The nanobody covered a largely helical surface of its target, the CipC-like antibiotic response protein. Two helical stretches and the loop between them presented a patch of alanine, leucine and phenylalanine side chains, bordered by acidic and basic ones. Every structure and outcome described here was predicted by computation, and none was measured.

Target sequence: MGWFSHDSDEAKAHSEVTGETPHKAKLSHELIAAGASYEAAKAYEKHREANGHFENHAKAKEFLAGATGLFVDRLVETKGLNMIDKEKAKHHAQEQAEKSLSKQGYY

Starting nanobody sequence: QVQLVETGGGLVQPGGSLRLSCTASGFTSDIIFRTWYRQAPGKQRELVAVITVDSGKANYTDSVRGRFTISRDNTKNMVYLQMNSLKPEDTAVYYCNVNFGDSWGQGTQVTVSS

Co-folded model of the target and the binder:
Amino acid sequence: MGWFSHDSDEAKAHSEVTGETPHKAKLSHELIAAGASYEAAKAYEKHREANGHFENHAKAKEFLAGATGLFVDRLVETKGLNMIDKEKAKHHAQEQAEKSLSKQGYY
Amino acid sequence: QVQLVETGGGLVQPGGSLRLSCTASGFTSDIIFRTWYRQAPGKQRELVAVITVDSGKANYTDSVRGRFTISRDNTKNMVYLQMNSLKPEDTAVYYCNVNFGDSWGQGTQVTVSS
């Protein structure tokens, strides 16, 4: 099991963002970013398992930037969170995903 | 469980257009993303485009942004890739896929040749 376990801060943030909780109005770009980072890291792992190592680091970074951005956009759209700073959330999500995957040796 | 079939490939001149289609069937309860990948001879498969099933948000690799459009029709379990302004470097077998690698189709050949 990766470092994104059910008990990790990122997994808990993902649960709060994707669930219907009474505290959705208090969600911040940081919670959105952590949830998107969790999903993007999972997408990266699945891609690696199916396709092998990326050709170079720039291609890996491009994949993560695209995945984190997509997950942030999806969360904003499906949870009606259009008041958050999406670009700040995307930036934080990519940084978190890169750090977590690097710790596991994937990035 | 999920079966994917790509259609719409062919031979086209540079600057031309093609529209690829992907049908999904089978057990689909956990499909969140529909994707297009491509593989040119001697290269790894690379991501081309992705769309979210529930919100229709899309993203693209930089080399196709502005030229290709992914779309979906959830009522028919279809995903499309509209490819415009095609270049020889777009020549590849194109695959549709779900959830970034869970299931793959057989692929459809796109050849862009002057």

Residues are numbered sequentially along each chain, not by an antibody scheme. In the starting model, the nanobody's CDR1 lay over target Leu70 and Phe71, CDR2 followed the same helix from Gly66 to Glu77, and CDR3 reached Ala43, Lys46, His47 and Phe63. The framework took part too, meeting target His47, Asn51, His53, Glu62 and Phe63. Each variant was made from, and compared with, the working design, meaning the best one up to that point.

The K57L mutation in CDR2 was predicted to diminish binding greatly. Binder Lys57 had rested against target Asp73 and Glu77 and formed a salt bridge with the latter, whereas the leucine variant could not be placed reliably on the target. Leucine offers hydrocarbon but no charge, which probably made it a poor partner for this acidic stretch. Lysine stayed.

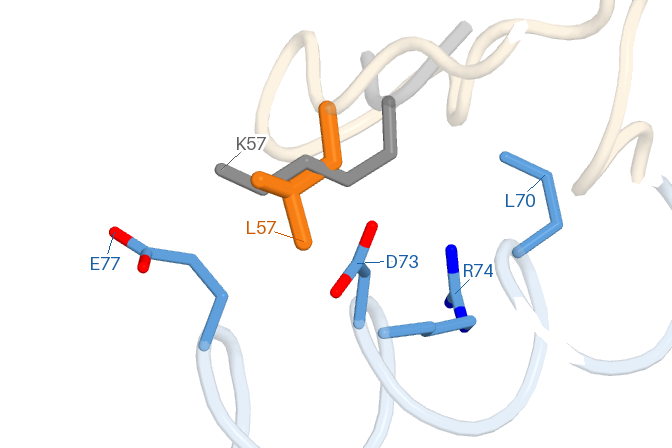
K57L is shown with the old side chain in gray, the new one in orange, and target Leu70, Asp73, Arg74 and Glu77 in blue. The close-ups each come from a single predicted structure, whose polar contacts are dashed; the text counts only contacts that most of the models share.

With D54N, also in CDR2, predicted affinity was far lower. Binder Asp54 had leaned on target Arg74 in a salt bridge, and asparagine gave no trustworthy model of the complex. The two side chains are nearly the same size, so the missing negative charge was the likely cause. The starting sequence remained the working design.

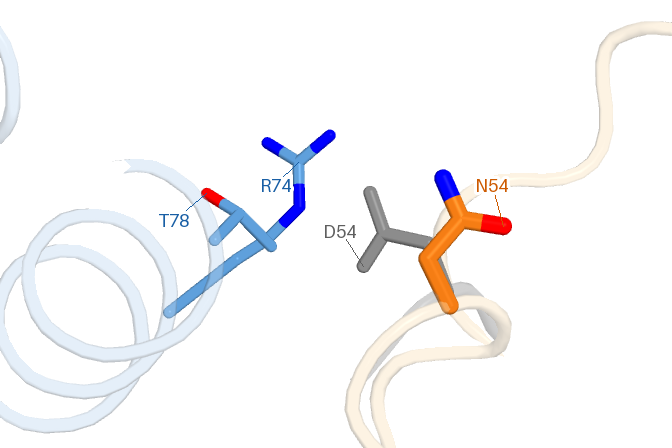
D54N is overlaid on the earlier design's pose, beside target Arg74 and Thr78.

In CDR1, I32E was predicted to boost binding. Binder Ile32 had only grazed target Arg74, but glutamate formed a salt bridge with it, joining Asp54 around the same positive charge. That pairing apparently outweighed the loss of contact between binder Phe33 and target Leu70. This variant became the working design.

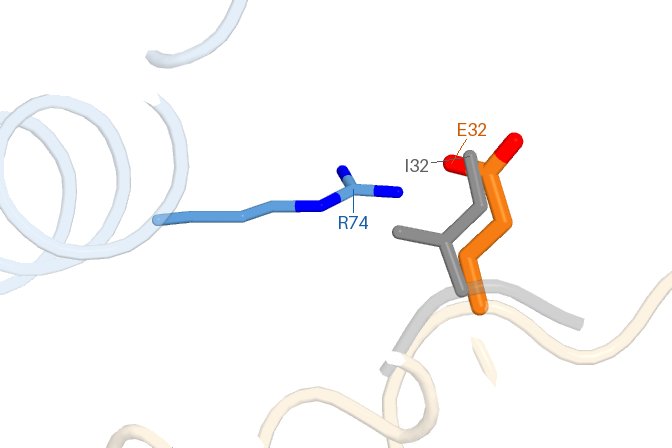
I32E is shown with target Arg74.

T52W in CDR2 gave a much lower predicted affinity and was dropped. Binder Thr52 had nestled against target Leu70 and Arg74; with tryptophan there, the nanobody's position became uncertain. A bulky indole may simply not have fitted where the small threonine sat.

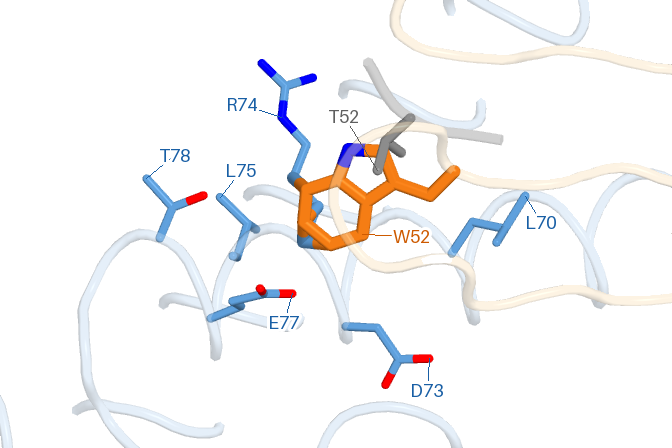
T52W appears among target Leu70, Asp73, Arg74, Glu77 and Thr78.

At the same position, T52V was also predicted to diminish binding sharply. No dependable model showed whether valine kept the contacts with target Leu70 and Arg74. Valine has almost the shape of threonine, with a methyl in place of the hydroxyl, so bulk could not explain both results. Both mutations removed the hydroxyl, suggesting that it mattered, although the contacts did not reveal how. Thr52 was retained.

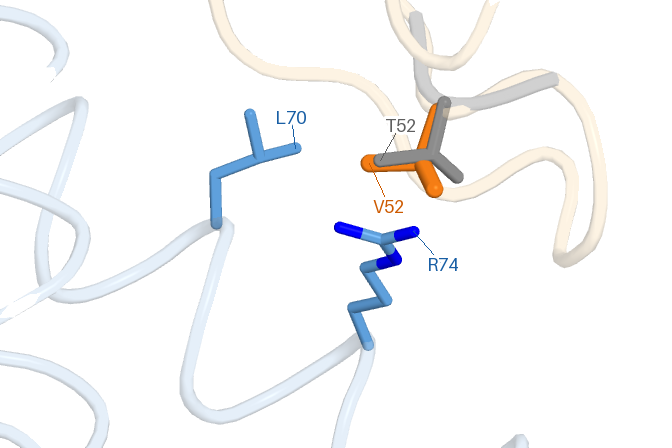
T52V is superimposed on the earlier design's pose, with target Leu70 and Arg74.

The CDR2 mutation A58M left predicted affinity about the same. Alanine and methionine alike merely brushed target Leu70, so the longer side chain seemed to find nothing further to hold. The working design kept alanine.

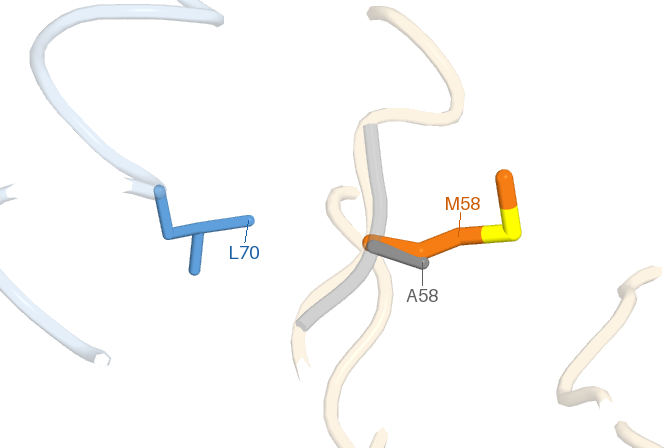
A58M is drawn next to target Leu70.

D54W was predicted to diminish binding severely. Tryptophan could not reproduce the salt bridge from binder Asp54 to target Arg74, and no convincing complex emerged. Its size may have added to the trouble, but the defect it shared with asparagine was the lack of charge. Even with Glu32 now paired to the same arginine, Asp54 appeared necessary, and it stayed.

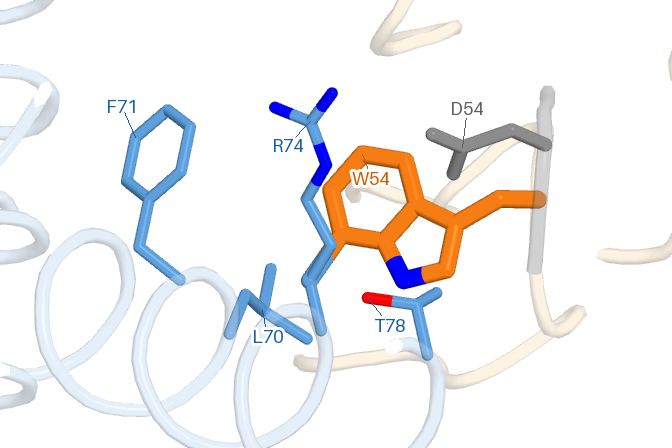
D54W is shown with target Leu70, Phe71, Arg74 and Thr78.

In CDR3, F100I made predicted affinity far lower. The ring of binder Phe100 had lain against target Ala43 and Phe63, spanning the two helical stretches, while the isoleucine variant had no well-defined placement. Hydrophobicity alone seemed insufficient, perhaps because a shorter, branched side chain lacks the reach and flat face of a ring. The mutation was discarded.

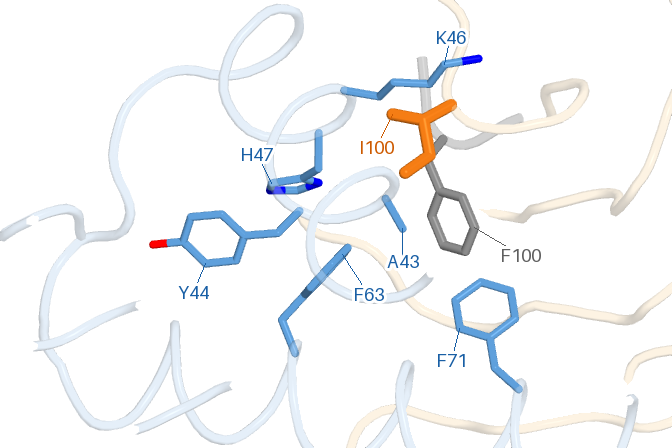
F100I is laid onto the earlier design's pose, near target Ala43, Lys46, His47, Phe63 and Phe71.

One residue along, G101F was predicted to diminish binding by a wide margin. Binder Gly101 had made only glancing contact with target Ala50, and the variant could not be modelled on the target with confidence. The site may have had no room for a side chain, or the loop may have needed glycine's backbone freedom. Glycine was kept.

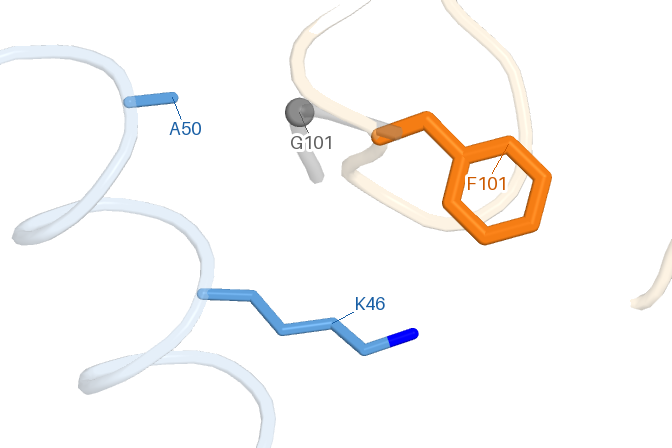
G101F is overlaid on the earlier design's pose, with target Lys46 and Ala50.

Back in CDR2, N59S had much lower predicted affinity than the working design and was set aside. Binder Asn59 had sat against target Gly66 and hydrogen-bonded to its backbone, which the absence of a side chain leaves accessible. Serine was plausibly too short to do the same, though there was no reliable structure in which to check.

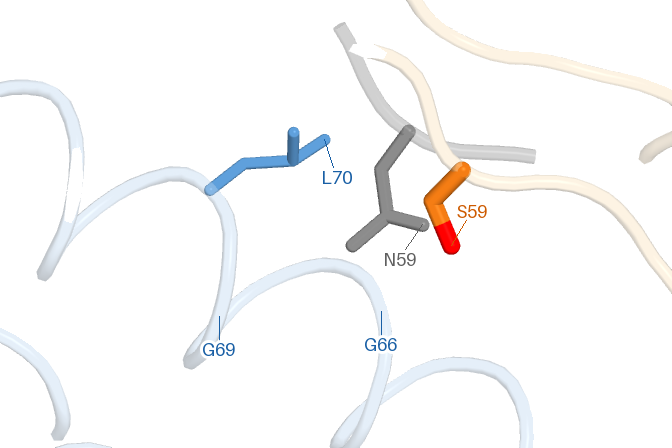
N59S appears with target Gly66, Gly69 and Leu70.

The CDR3 mutation G101A was predicted to diminish binding greatly. Where glycine had skimmed target Ala50, adding just a methyl group left the complex without a credible arrangement. The phenylalanine result therefore looked less like a problem of large rings than an intolerance of even a small side chain. The working design was unchanged.

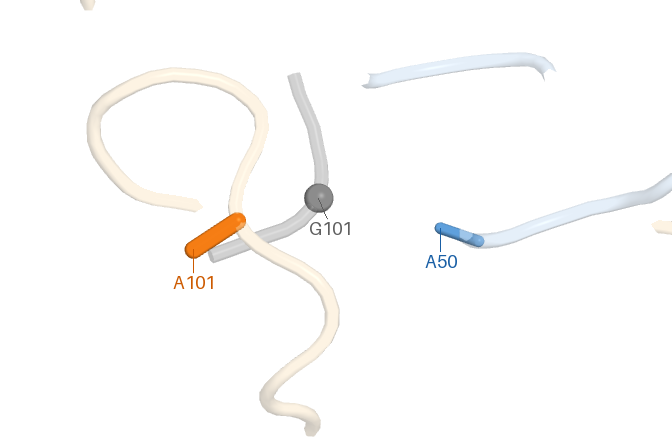
G101A is placed on the earlier design's pose, beside target Ala50.

For G101R, predicted affinity was again far lower, and the mutation was not kept. The long, charged arginine yielded no secure placement either. Glycine's faint contact with target Ala50 did not explain such sensitivity, but tight space or a backbone conformation peculiar to glycine would fit all three replacements.

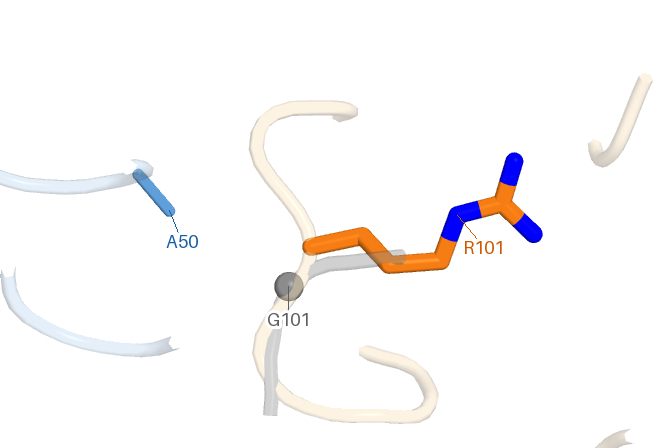
G101R is shown with target Ala50.

F100W in CDR3 was predicted to boost binding. Tryptophan preserved phenylalanine's contacts with target Ala43 and Phe63 and extended to Lys46 and Leu70, while binder Phe33 regained its contact with target Leu70. Taken with the isoleucine result, this suggested that the surface between the helices favored a broad aromatic side chain. The working design now carried I32E/F100W.

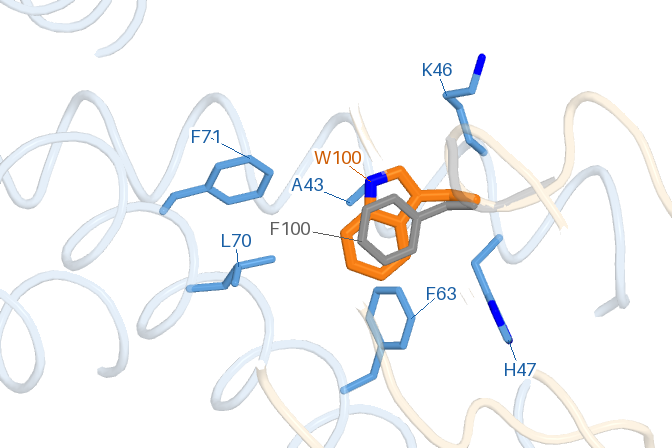
F100W is drawn among target Ala43, Lys46, His47, Phe63, Leu70 and Phe71.

Predicted affinity was much lower with F33G in CDR1. Binder Phe33 had covered target Leu70 and Phe71, and without its side chain the binding mode was left unresolved. Glycine presumably uncovered that hydrophobic patch and may also have loosened the loop. It was not carried forward.

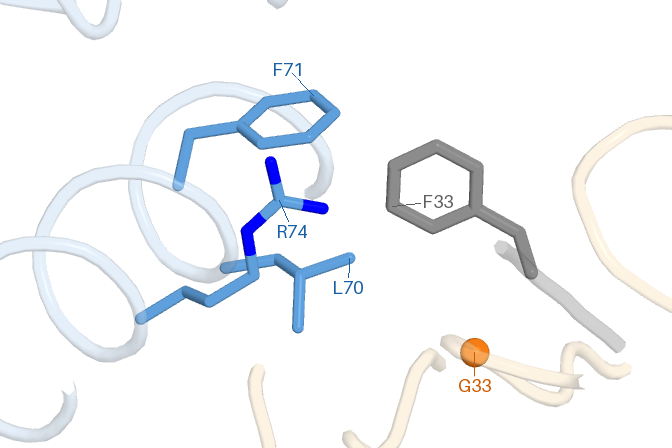
F33G is shown facing target Leu70, Phe71 and Arg74.

At the same site, F33Y gave higher predicted affinity. The tyrosine ring stayed on target Leu70 and gave up Phe71, while the residue gained hydrogen bonds to target Glu39 and Arg74. Elsewhere, binder Asp54 settled against target Arg74 and Thr78. There were apparent costs, since binder Glu32 now lay near the like charge of target Glu39 and binder Asn59 lost its hydrogen bond to target Gly66. On balance, a ring tipped with a hydroxyl seemed well suited to this boundary between hydrophobic and charged surface. The working design became I32E/F33Y/F100W.

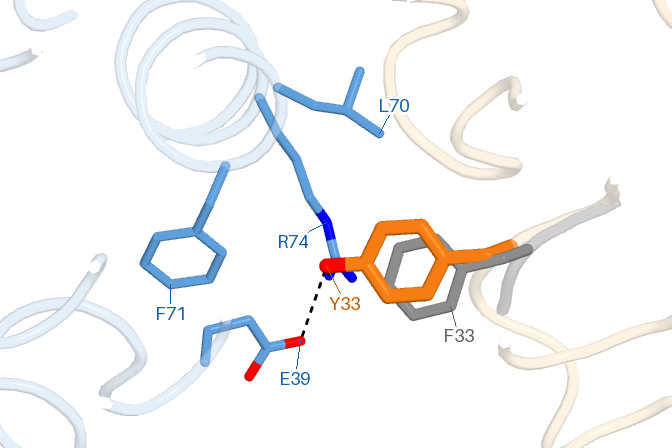
F33Y appears with target Glu39, Leu70, Phe71 and Arg74.

Y33E was predicted to diminish binding. Glutamate touched target Phe71 and formed a salt bridge with Arg74, but tyrosine's hydrogen bonds and its contact with Leu70 were gone. Binder Glu32 lost its own bridge to Arg74, and binder Asp54 left target Thr78. In return, Glu32 was no longer close to target Glu39, binder Asn59 recovered its hydrogen bond, and binder Trp100 reached target Ala67 and Phe71. The new salt bridge thus seemed only to replace an existing one, and the other gains apparently did not make up for the tyrosine, which stayed.

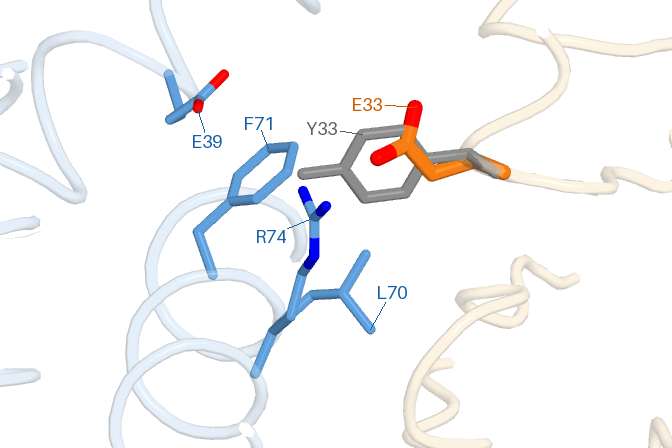
Y33E is drawn beside target Glu39, Leu70, Phe71 and Arg74.

With D102E in CDR3, predicted affinity was essentially unchanged. Glutamate kept aspartate's salt bridge to target Lys46 and also lay against that lysine, while binder Trp100 lost its contact with it. This looked like an even exchange, and Asp102 remained.

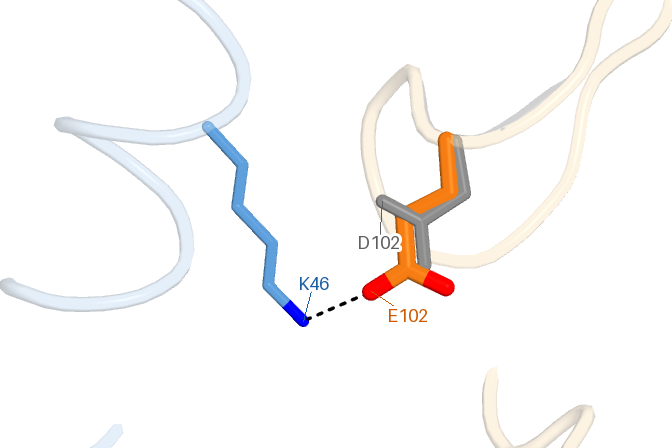
D102E is shown with target Lys46.

The best design overall was I32E/F33Y/F100W. Its predicted affinity was far higher than that of the starting nanobody, although confidence in the modelled interface was only moderate.

Final nanobody sequence: QVQLVETGGGLVQPGGSLRLSCTASGFTSDIEYRTWYRQAPGKQRELVAVITVDSGKANYTDSVRGRFTISRDNTKNMVYLQMNSLKPEDTAVYYCNVNWGDSWGQGTQVTVSS

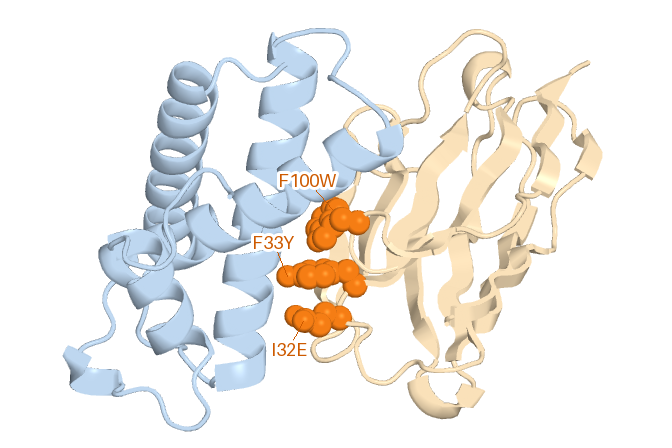
The whole final complex is shown with the target in pale blue, the binder in pale orange and the I32E/F33Y/F100W side chains as orange spheres.

For this target, the predictions favored aromatic side chains over the hydrophobic center and complementary charges around it. Binder position 100 did best with tryptophan, spanning target Ala43, Lys46, Phe63 and Leu70. Position 33 did best with tyrosine, which covered target Leu70 while hydrogen-bonding to Glu39 and Arg74. Target Arg74 was best met by acidic residues at binder positions 32 and 54, and target Glu77 by lysine at 57. Either aspartate or glutamate at binder position 102 served for target Lys46, and position 58 accepted alanine or methionine. The framework contacts, including binder Tyr37 on target His47 and binder Leu47 on target Phe63, were never varied, so their importance remained untested.

The predictions disfavored removing the charge at binder position 54 or 57, giving up the ring at 33 or 100, and replacing Thr52, Asn59 or Gly101. At those last three positions, even the modest steps to valine, serine and alanine, respectively, carried a large predicted cost to binding.